Client: My target is an AlpA family phage regulatory protein from Chromatiaceae: MHTPATPRRYLRERALAEHLSVHRSTLRRWVARGLMPAPIRLGLRTVVWDAEEIEHWQAARAAAPRGQPE

My starting binder is an antibody Fv: VH: QVQLQESGPGLVKPSETLSLTCTVSGGSINNAFQHWGWIRQPPGKGLEWIGSIFHGTLTIYNPSLKSRVTISVDTSKNQFSLKMNSMTAADTAVYYCARVQYFSDDDDTDEDSNEIDYWGQGTLVTVSS VL: QSALTQPPSVSGAPGQRVAISCTGSSANIEEIDVVHWYQQLPRTAPKLLIYGNTNRPSGVPDRFSGSQSGTSASLVITGLQPEDEADYFCQSDDDSLDALVFGTGTKVTVL

Structure prediction before any mutation:
Amino acid sequence: MHTPATPRRYLRERALAEHLSVHRSTLRRWVARGLMPAPIRLGLRTVVWDAEEIEHWQAARAAAPRGQPE
Amino acid sequence: QVQLQESGPGLVKPSETLSLTCTVSGGSINNAFQHWGWIRQPPGKGLEWIGSIFHGTLTIYNPSLKSRVTISVDTSKNQFSLKMNSMTAADTAVYYCARVQYFSDDDDTDEDSNEIDYWGQGTLVTVSS
Amino acid sequence: QSALTQPPSVSGAPGQRVAISCTGSSANIEEIDVVHWYQQLPRTAPKLLIYGNTNRPSGVPDRFSGSQSGTSASLVITGLQPEDEADYFCQSDDDSLDALVFGTGTKVTVL
Repeated sequence: MHTPATPRRYLRERALAEHLSVHRSTLRRWVARGLMPAPIRLGLRTVVWDAEEIEHWQAARAAAPRGQPE
Repeated sequence: QVQLQESGPGLVKPSETLSLTCTVSGGSINNAFQHWGWIRQPPGKGLEWIGSIFHGTLTIYNPSLKSRVTISVDTSKNQFSLKMNSMTAADTAVYYCARVQYFSDDDDTDEDSNEIDYWGQGTLVTVSS
Repeated sequence: QSALTQPPSVSGAPGQRVAISCTGSSANIEEIDVVHWYQQLPRTAPKLLIYGNTNRPSGVPDRFSGSQSGTSASLVITGLQPEDEADYFCQSDDDSLDALVFGTGTKVTVL
């Protein structure tokens, strides 16, 4: 592997909520129910999501047949 | 509805290790927006955060105590524990276990903080010869 | 280690207003912009009283209110009641220490 590593991108809770067009309480509910990728703890005050994991999760849900339970 | 209960010895000899356990009931210890902490209060004095353990076993300790503190979790028992080495008389205090909830202000991005929304009843630990 | 500064005591008669200051620094209250408050009744564990500067958990009366500005925060008790006699602690995070920090505590005495 000779290509440079792609910098990891992280999304904070508010940015992710805006990206998904949901309220932050919905994100917390989805995480608690295992319906979306779990956040990563980077420190005492820092809770983030891996942007690539979110993108993969969105793609998988967009490919699912419409009308299926979530 | 969440309840926390400390258990362990009330008396520790100087230079020995304190070992306390906190049992959590009415809720799971596995929540990504919570961490589990220890706080102490010397008699007649204020509160000092000792450290916390997060989901995924990350630990963060008060820098002044870090060299002699270990916090661990046993998810199968819904418990977390404190070990503090080299106890002295200055370590005599009420020790509280606590649930710490990640707070994020609805009006602002990145104004994150940590609030303690549940406290145990506290257990007095006396360090005496 | 670093603590947030509170007056050691304040007092008031029943029905009066008291205010408790909490003074920090650029590394904690100002940078974090969020302060939480705890009430500790005699010989009991602390209890969350105010979170996120201004929010009251269920069961906390509206005579308790909080505010934050710059490096300082304030807890105000209006309509002071005998049962409000307790120790009150502010709390924030401190980015320079990567730690939770508490205030020095204020004893409220009801005259």

What is the site like?

Consultant: It is rich in arginine: Arg14, Arg24 and Arg28 in helices, Arg41 in a strand, Arg12 and Arg45 in loops. Pro39, Val31, Leu44, Val47 and Trp49 offer nonpolar surface. Target residues carry no prefix, while H: and L: mark the binder's heavy and light chains, each numbered sequentially. All structures and outcomes here come from computer prediction, not measurement. Each trial is compared with the incumbent, the best design so far.

Client: In CDR-H3, H:Tyr102 touches Val47 and hydrogen-bonds through its backbone to Arg28, as H:Asp107 does to Arg14. True or false: swapping H:tyrosine 102 to leucine and H:aspartate 107 to glutamate strengthens binding.

Consultant: True, predicted binding improves, and both swaps carry forward. H:Leu102 keeps the old contacts and adds Arg41 and Arg45, while H:Glu107 only grazes Arg14. Leucine may fit better among the arginine stems, but neither swap is isolated.

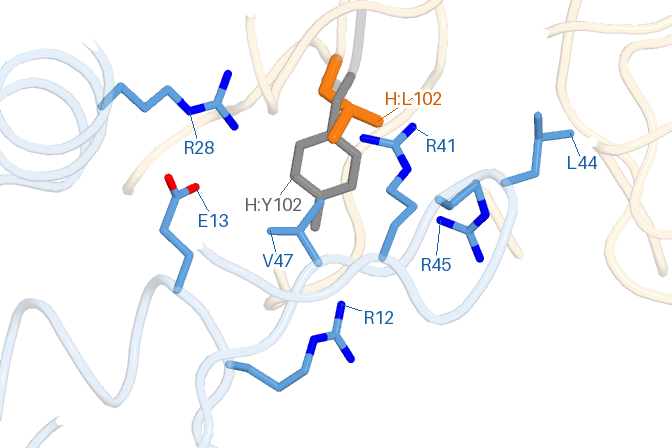
H:tyrosine 102 to leucine near target Arg28, Arg41, Arg45 and Val47, with the old side chain gray, the new orange and the target blue. Here and below, any dashes link polar atoms that lie close in one sampled model; the discussion ignores those that don't recur across predictions.

Client: H:Phe33, in CDR-H1, rests against Arg28, Val31, Val47 and Trp49. Suppose someone swaps H:phenylalanine 33 to tyrosine. Is that an upgrade?

Consultant: Yes, a predicted upgrade, and the new incumbent. The ring keeps those contacts and gains a hydrogen bond to Glu13. The added hydroxyl probably supplies a polar anchor without sacrificing nonpolar packing.

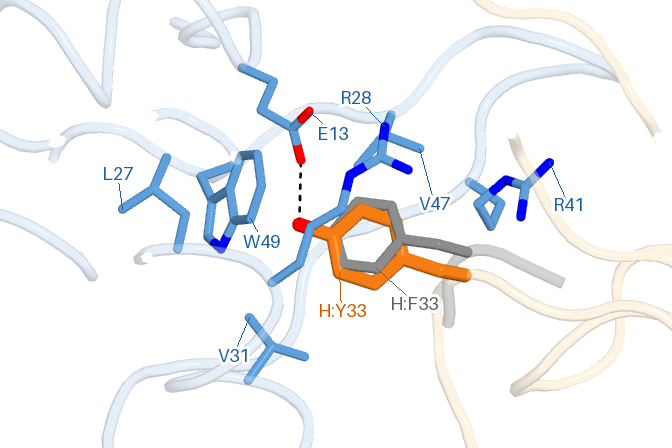
H:phenylalanine 33 to tyrosine among target Glu13, Arg28, Val31, Val47 and Trp49.

Client: H:Phe54, in CDR-H2, lies against Arg41 and Leu44. True or false: swapping H:phenylalanine 54 to serine leaves binding less tight than the incumbent's.

Consultant: True, it is predicted to bind far less tightly. No reliable binding arrangement emerges, so new contacts can't be described. Serine is presumably too small and polar to replace the ring over those residues.

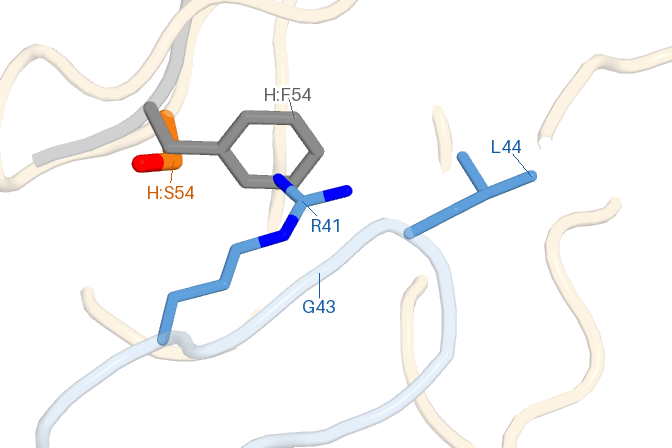
H:phenylalanine 54 to serine by target Arg41, Gly43 and Leu44.

Client: Nearby H:Gly56 has no lasting target contact. Does the binder do better or worse after swapping H:glycine 56 to asparagine?

Consultant: Better, by prediction, so it carries forward. Asparagine only brushes Arg41, but elsewhere H:His35 meets Leu44 and H:Glu107 hydrogen-bonds to Ser25. The benefit may be indirect, through loop shape.

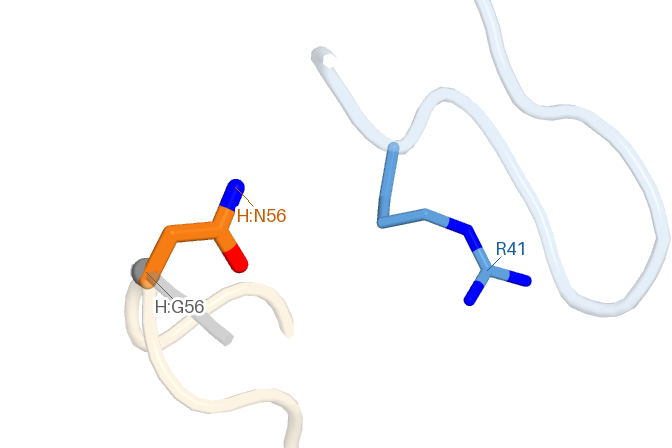
H:glycine 56 to asparagine near target Arg41.

Client: H:Leu58 touches Arg41. H:Asp112, close to Glu13, forms salt bridges with Arg24 and Arg28 and a backbone hydrogen bond to Arg45. True or false: swapping H:leucine 58 to glutamine and H:aspartate 112 to glutamate strengthens binding.

Consultant: False; predicted binding weakens. Glutamate keeps the same partners and glutamine adds a hydrogen bond to Arg41's backbone, but H:Tyr33 loses Val47 and H:Phe54 loses Leu44. That lost packing may outweigh the new bond.

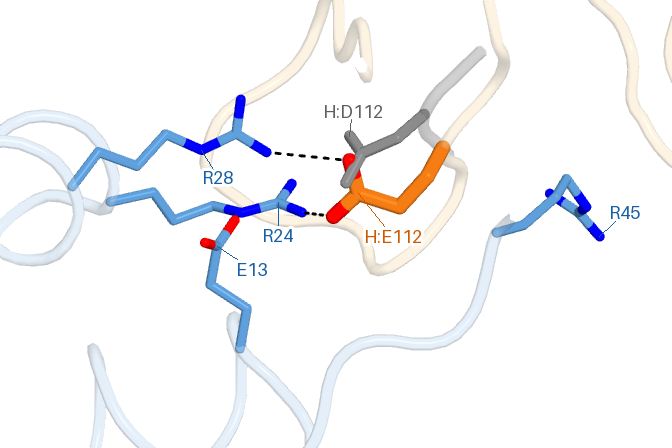
H:aspartate 112 to glutamate among target Glu13, Arg24, Arg28 and Arg45.

Client: H:Tyr33 bonds to Glu13, H:Asp110 touches Arg12 and Arg14 and pairs with Arg24, and L:Ala99 skims Leu44. Suppose we swap H:tyrosine 33 to leucine, H:aspartate 110 to leucine and L:alanine 99 to lysine. An upgrade?

Consultant: No, a large predicted downgrade. H:Leu33 keeps nonpolar contacts but loses Glu13, H:Leu110 gives up the salt bridge, and L:Lys99 still only skims Leu44. Losing those polar anchors probably hurts, though the blame can't be divided.

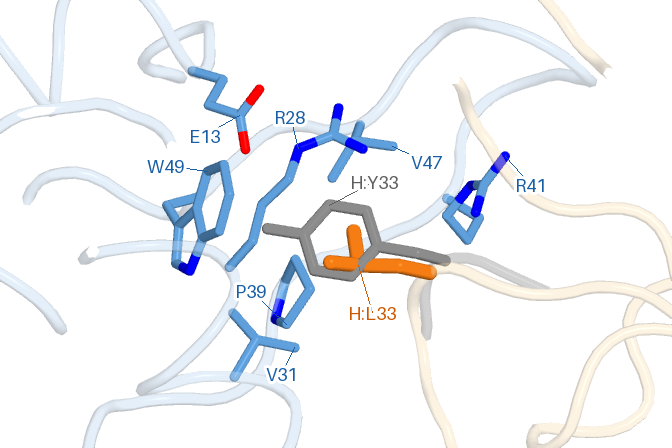
H:tyrosine 33 to leucine near target Glu13, Arg28, Val31 and Val47.

Client: H:Glu107 contacts His23, Arg24 and Ser25, H:Glu111 grazes Arg45, and L:Asp95 forms a salt bridge with Arg45. True or false: swapping H:glutamate 107 to aspartate, H:glutamate 111 to glutamine and L:aspartate 95 to alanine loosens binding.

Consultant: False; predicted binding is roughly equal, so the incumbent stays. All three lose most or all of their contact, but H:Asp110 now pairs with Arg14 and L:Asp93 with Arg45. Neighboring acids seem able to compensate.

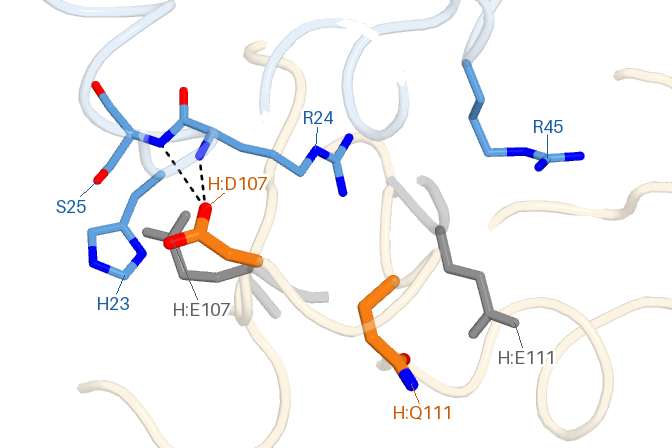
H:glutamate 107 to aspartate and H:glutamate 111 to glutamine, with target His23, Arg24, Ser25 and Arg45.

Client: H:Thr59, in CDR-H2, makes no regular target contact. Better or worse after swapping H:threonine 59 to proline?

Consultant: Far worse, in the prediction. Proline makes no regular contact either, yet H:Tyr33 loses Val47 and H:His35 loses Leu44. Rigid and lacking an amide hydrogen, it may distort the backbone that positions H:Leu58 and H:Ile60 against the target.

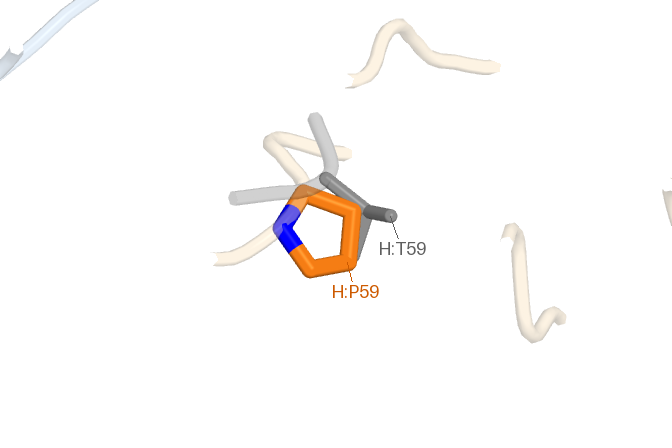
H:threonine 59 to proline, with no target residue close enough to draw.

Client: L:Asp93, in CDR-L3, sits against Arg45. True or false: swapping L:aspartate 93 to glutamate strengthens binding.

Consultant: False; predicted binding is essentially unchanged. Glutamate makes the same contact with the same charge, so its extra length apparently adds nothing.

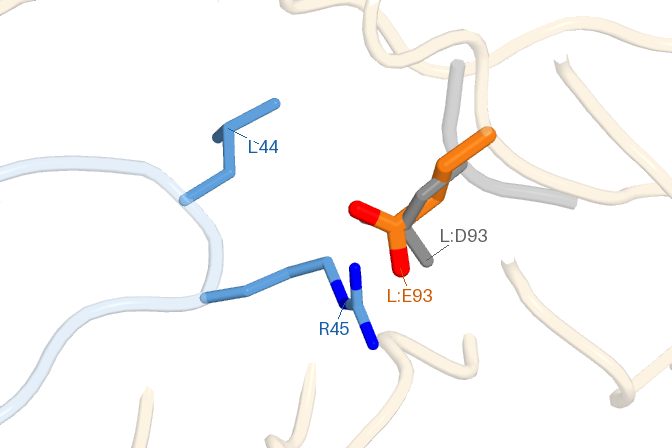
L:aspartate 93 to glutamate by target Leu44 and Arg45.

Client: L:Asp98 lightly touches Leu44. Suppose someone swaps L:aspartate 98 to leucine. Is that an upgrade?

Consultant: No, a predicted downgrade. Leucine touches Leu44 just as lightly, while H:His35 loses Leu44 and H:Glu107 loses His23. Nonpolar bulk here seems to earn no useful packing.

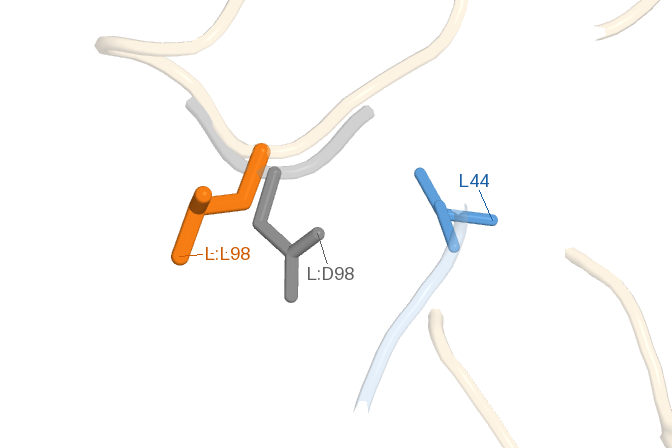
L:aspartate 98 to leucine near target Leu44.

Client: H:Glu107 reaches His23, Arg24 and Ser25, and H:Asn114 hydrogen-bonds to Leu44's backbone. True or false: swapping H:glutamate 107 to aspartate and H:asparagine 114 to proline gives a less tight binder.

Consultant: True, predicted binding is far weaker, and the complex can't be placed with confidence. Since H:Asp107 is tolerated in an earlier trial, proline is the likelier cause. It cannot make asparagine's side-chain bond and may bend CDR-H3.

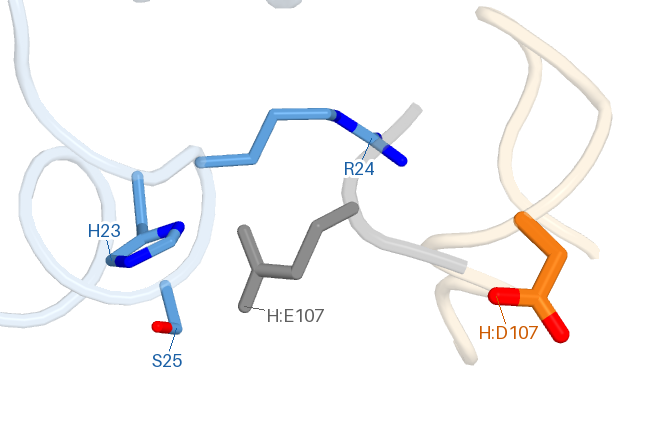
H:glutamate 107 to aspartate, overlaid on the incumbent's pose beside target His23, Arg24 and Ser25.

Client: H:Ile29 has no stable target contact, H:Phe103 brushes Arg28, and L:Ile32 leans on Arg45. Better or worse after swapping H:isoleucine 29 to leucine, H:phenylalanine 103 to isoleucine and L:isoleucine 32 to aspartate?

Consultant: Better, as modelled, and all three join the incumbent. H:Leu29 stays away, H:Ile103 still brushes Arg28, and L:Asp32 lets go of Arg45. Elsewhere H:Leu102 gains Arg45, while L:Asp98 and L:Leu100 settle against Leu44. The swapped residues' own contacts don't explain the gain; the loops may simply sit better.

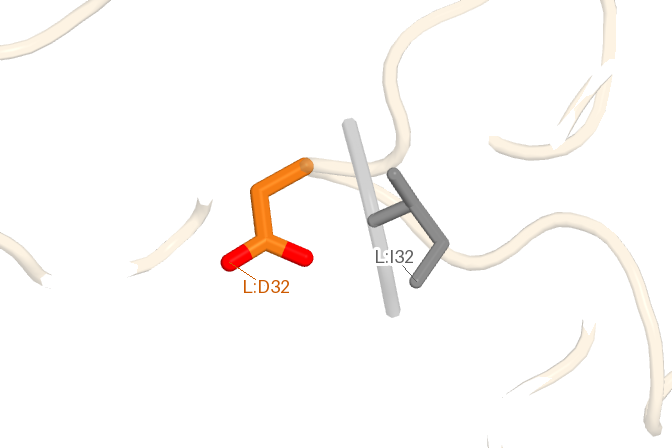
L:isoleucine 32 to aspartate, with the old binder overlaid on the new pose and no target residue close enough to draw.

Client: H:Asp112 bridges Arg24 and Arg28, and L:Asp93 touches Arg45. True or false: swapping H:aspartate 112 to asparagine and L:aspartate 93 to histidine strengthens binding.

Consultant: False; binding is expected to weaken. H:Asn112 bonds to Arg41 and Arg45 but loses the salt bridges, L:His93 touches Leu44 and Arg45, and H:Tyr33 loses its Glu13 bond. Removing negative charge among these arginines is a plausible cause.

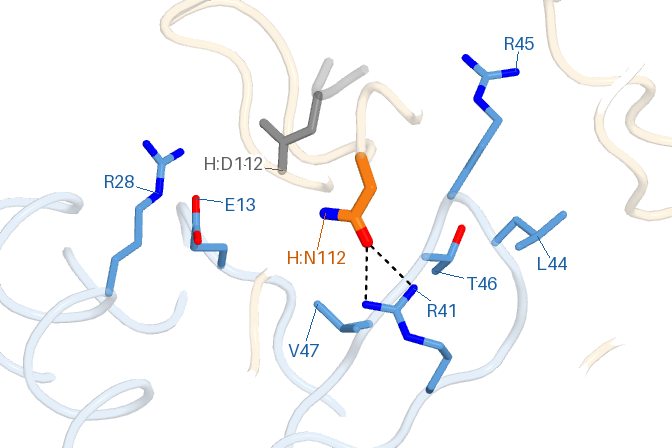
H:aspartate 112 to asparagine near target Glu13, Arg28, Arg41 and Arg45.

Client: H:Asn56 grazes Arg41, H:Leu102 contacts Arg28 and Arg45, and L:Asp95 pairs with Arg45. Suppose we swap H:asparagine 56 to aspartate, H:leucine 102 to phenylalanine and L:aspartate 95 to leucine. An upgrade?

Consultant: No, a computed downgrade. H:Asp56 bonds to Arg41's backbone and H:Phe102 gains Val47, but the latter's Arg28 bond goes, as does the L:Asp95 salt bridge. H:His35 and H:Trp49 also lose Leu44. A ring at H:102 may fit less well, though no trial isolates it.

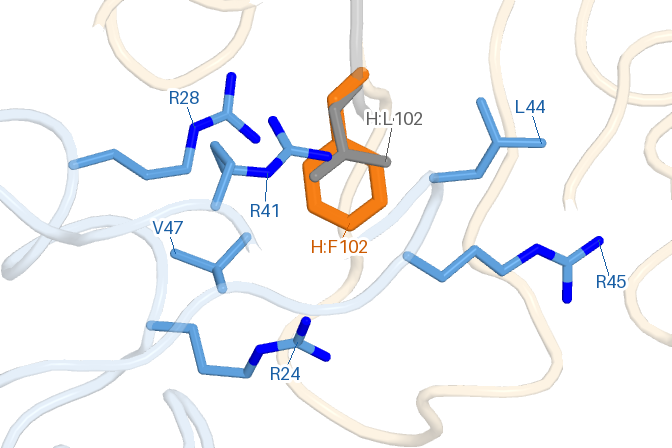
H:leucine 102 to phenylalanine among target Arg28, Arg41, Arg45 and Val47.

Client: L:Asp98 now rests on Leu44 and hydrogen-bonds to its backbone. True or false: swapping L:aspartate 98 to serine makes binding less tight.

Consultant: False; predicted binding is roughly equal, and the incumbent stands. Serine hardly reaches Leu44, and H:His35 and L:Leu100 lose it too. Apparently neither the charge nor the bond is essential here.

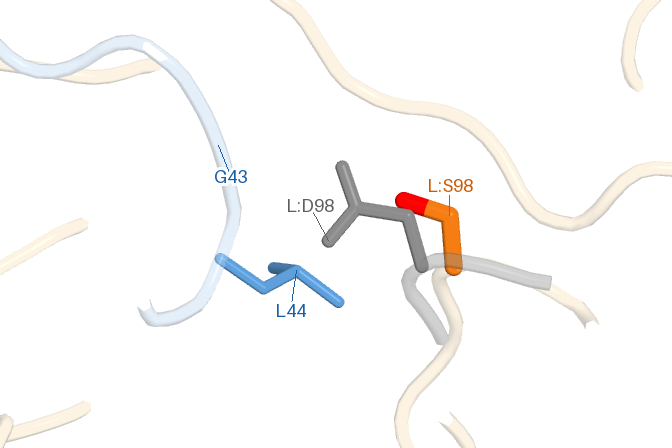
L:aspartate 98 to serine by target Gly43 and Leu44.

Client: H:Asp108's backbone bonds to Arg14, H:Ser113 skims Arg45, and H:Asn114 bonds to Leu44's backbone. Better or worse after swapping H:aspartate 108 to tyrosine, H:serine 113 to asparagine and H:asparagine 114 to aspartate?

Consultant: Worse, the prediction says. Those hydrogen bonds vanish, leaving only glancing contacts. Aspartate lacks asparagine's side-chain donor, which could explain the loss at Leu44, but the other swaps may contribute.

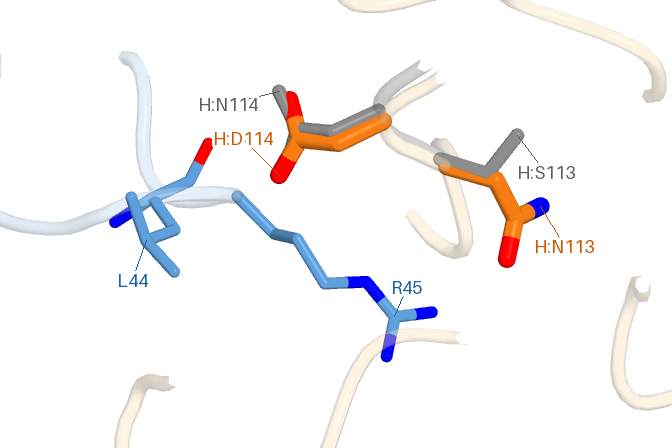
H:asparagine 114 to aspartate and H:serine 113 to asparagine near target Leu44 and Arg45.

Client: H:Ala32 touches Pro39 and bonds through its backbone to Arg41, as H:Asp108 does to Arg14. True or false: swapping H:alanine 32 to serine and H:aspartate 108 to glutamate strengthens binding.

Consultant: False; modelled binding is essentially unchanged. Those contacts all survive, probably because backbone bonds tolerate such similar side chains.

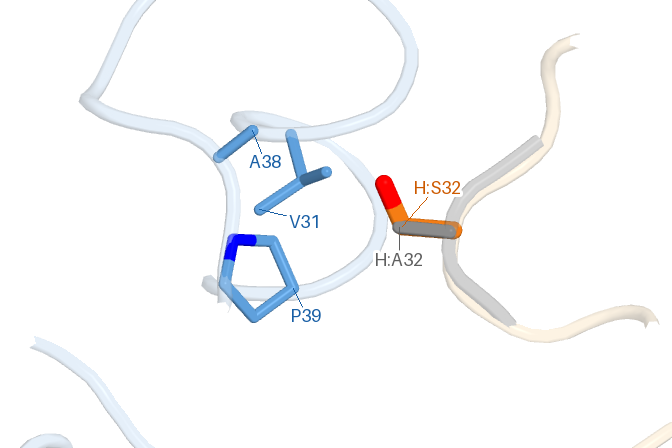
H:alanine 32 to serine near target Val31, Ala38 and Pro39.

Client: L:Asp98 still touches Leu44 and bonds to its backbone. Suppose someone swaps L:aspartate 98 to valine. Is that an upgrade?

Consultant: No, a predicted downgrade. Valine touches Leu44 without the bond, and H:His35 loses Leu44. Serine gives up as much at no evident cost, so contacts alone don't explain it. Taken with leucine, this suggests the position prefers a small polar side chain.

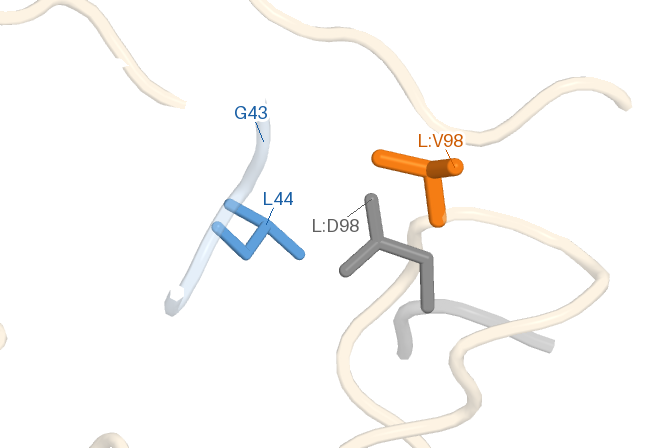
L:aspartate 98 to valine by target Gly43 and Leu44.

Client: Which design is best overall?

Consultant: The incumbent, with H:Leu29, H:Tyr33, H:Asn56, H:Leu102, H:Ile103, H:Glu107 and L:Asp32. It is predicted to bind far better than the start, with moderate confidence in the interface.

Its sequence is: VH: QVQLQESGPGLVKPSETLSLTCTVSGGSLNNAYQHWGWIRQPPGKGLEWIGSIFHNTLTIYNPSLKSRVTISVDTSKNQFSLKMNSMTAADTAVYYCARVQLISDDEDTDEDSNEIDYWGQGTLVTVSS VL: QSALTQPPSVSGAPGQRVAISCTGSSANIEEDDVVHWYQQLPRTAPKLLIYGNTNRPSGVPDRFSGSQSGTSASLVITGLQPEDEADYFCQSDDDSLDALVFGTGTKVTVL

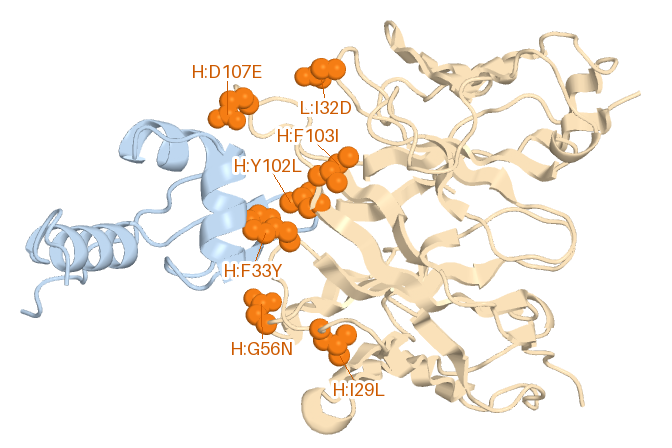
The whole final complex, target pale blue and binder pale orange, with side chains that differ from the start as orange spheres.

Client: So what does this target want from a binder?

Consultant: The predictions favor nonpolar packing combined with an acidic CDR-H3. The clearest single-swap evidence supports tyrosine at H:33, covering Arg28, Val31 and Val47 while bonding to Glu13; phenylalanine at H:54, over Arg41 and Leu44; and asparagine rather than glycine at H:56. Grouped swaps suggest keeping leucine at H:102, aspartates at H:110 and H:112 for Arg24 and Arg28, and asparagine at H:114 for Leu44's backbone.

There is some freedom at H:32, H:107 and H:108, and L:93 takes either acid. The predictions argue against serine at H:54, proline at H:59 and probably H:114, leucine or valine at L:98, and stripping charge from the acids that pair with Arg24 and Arg28.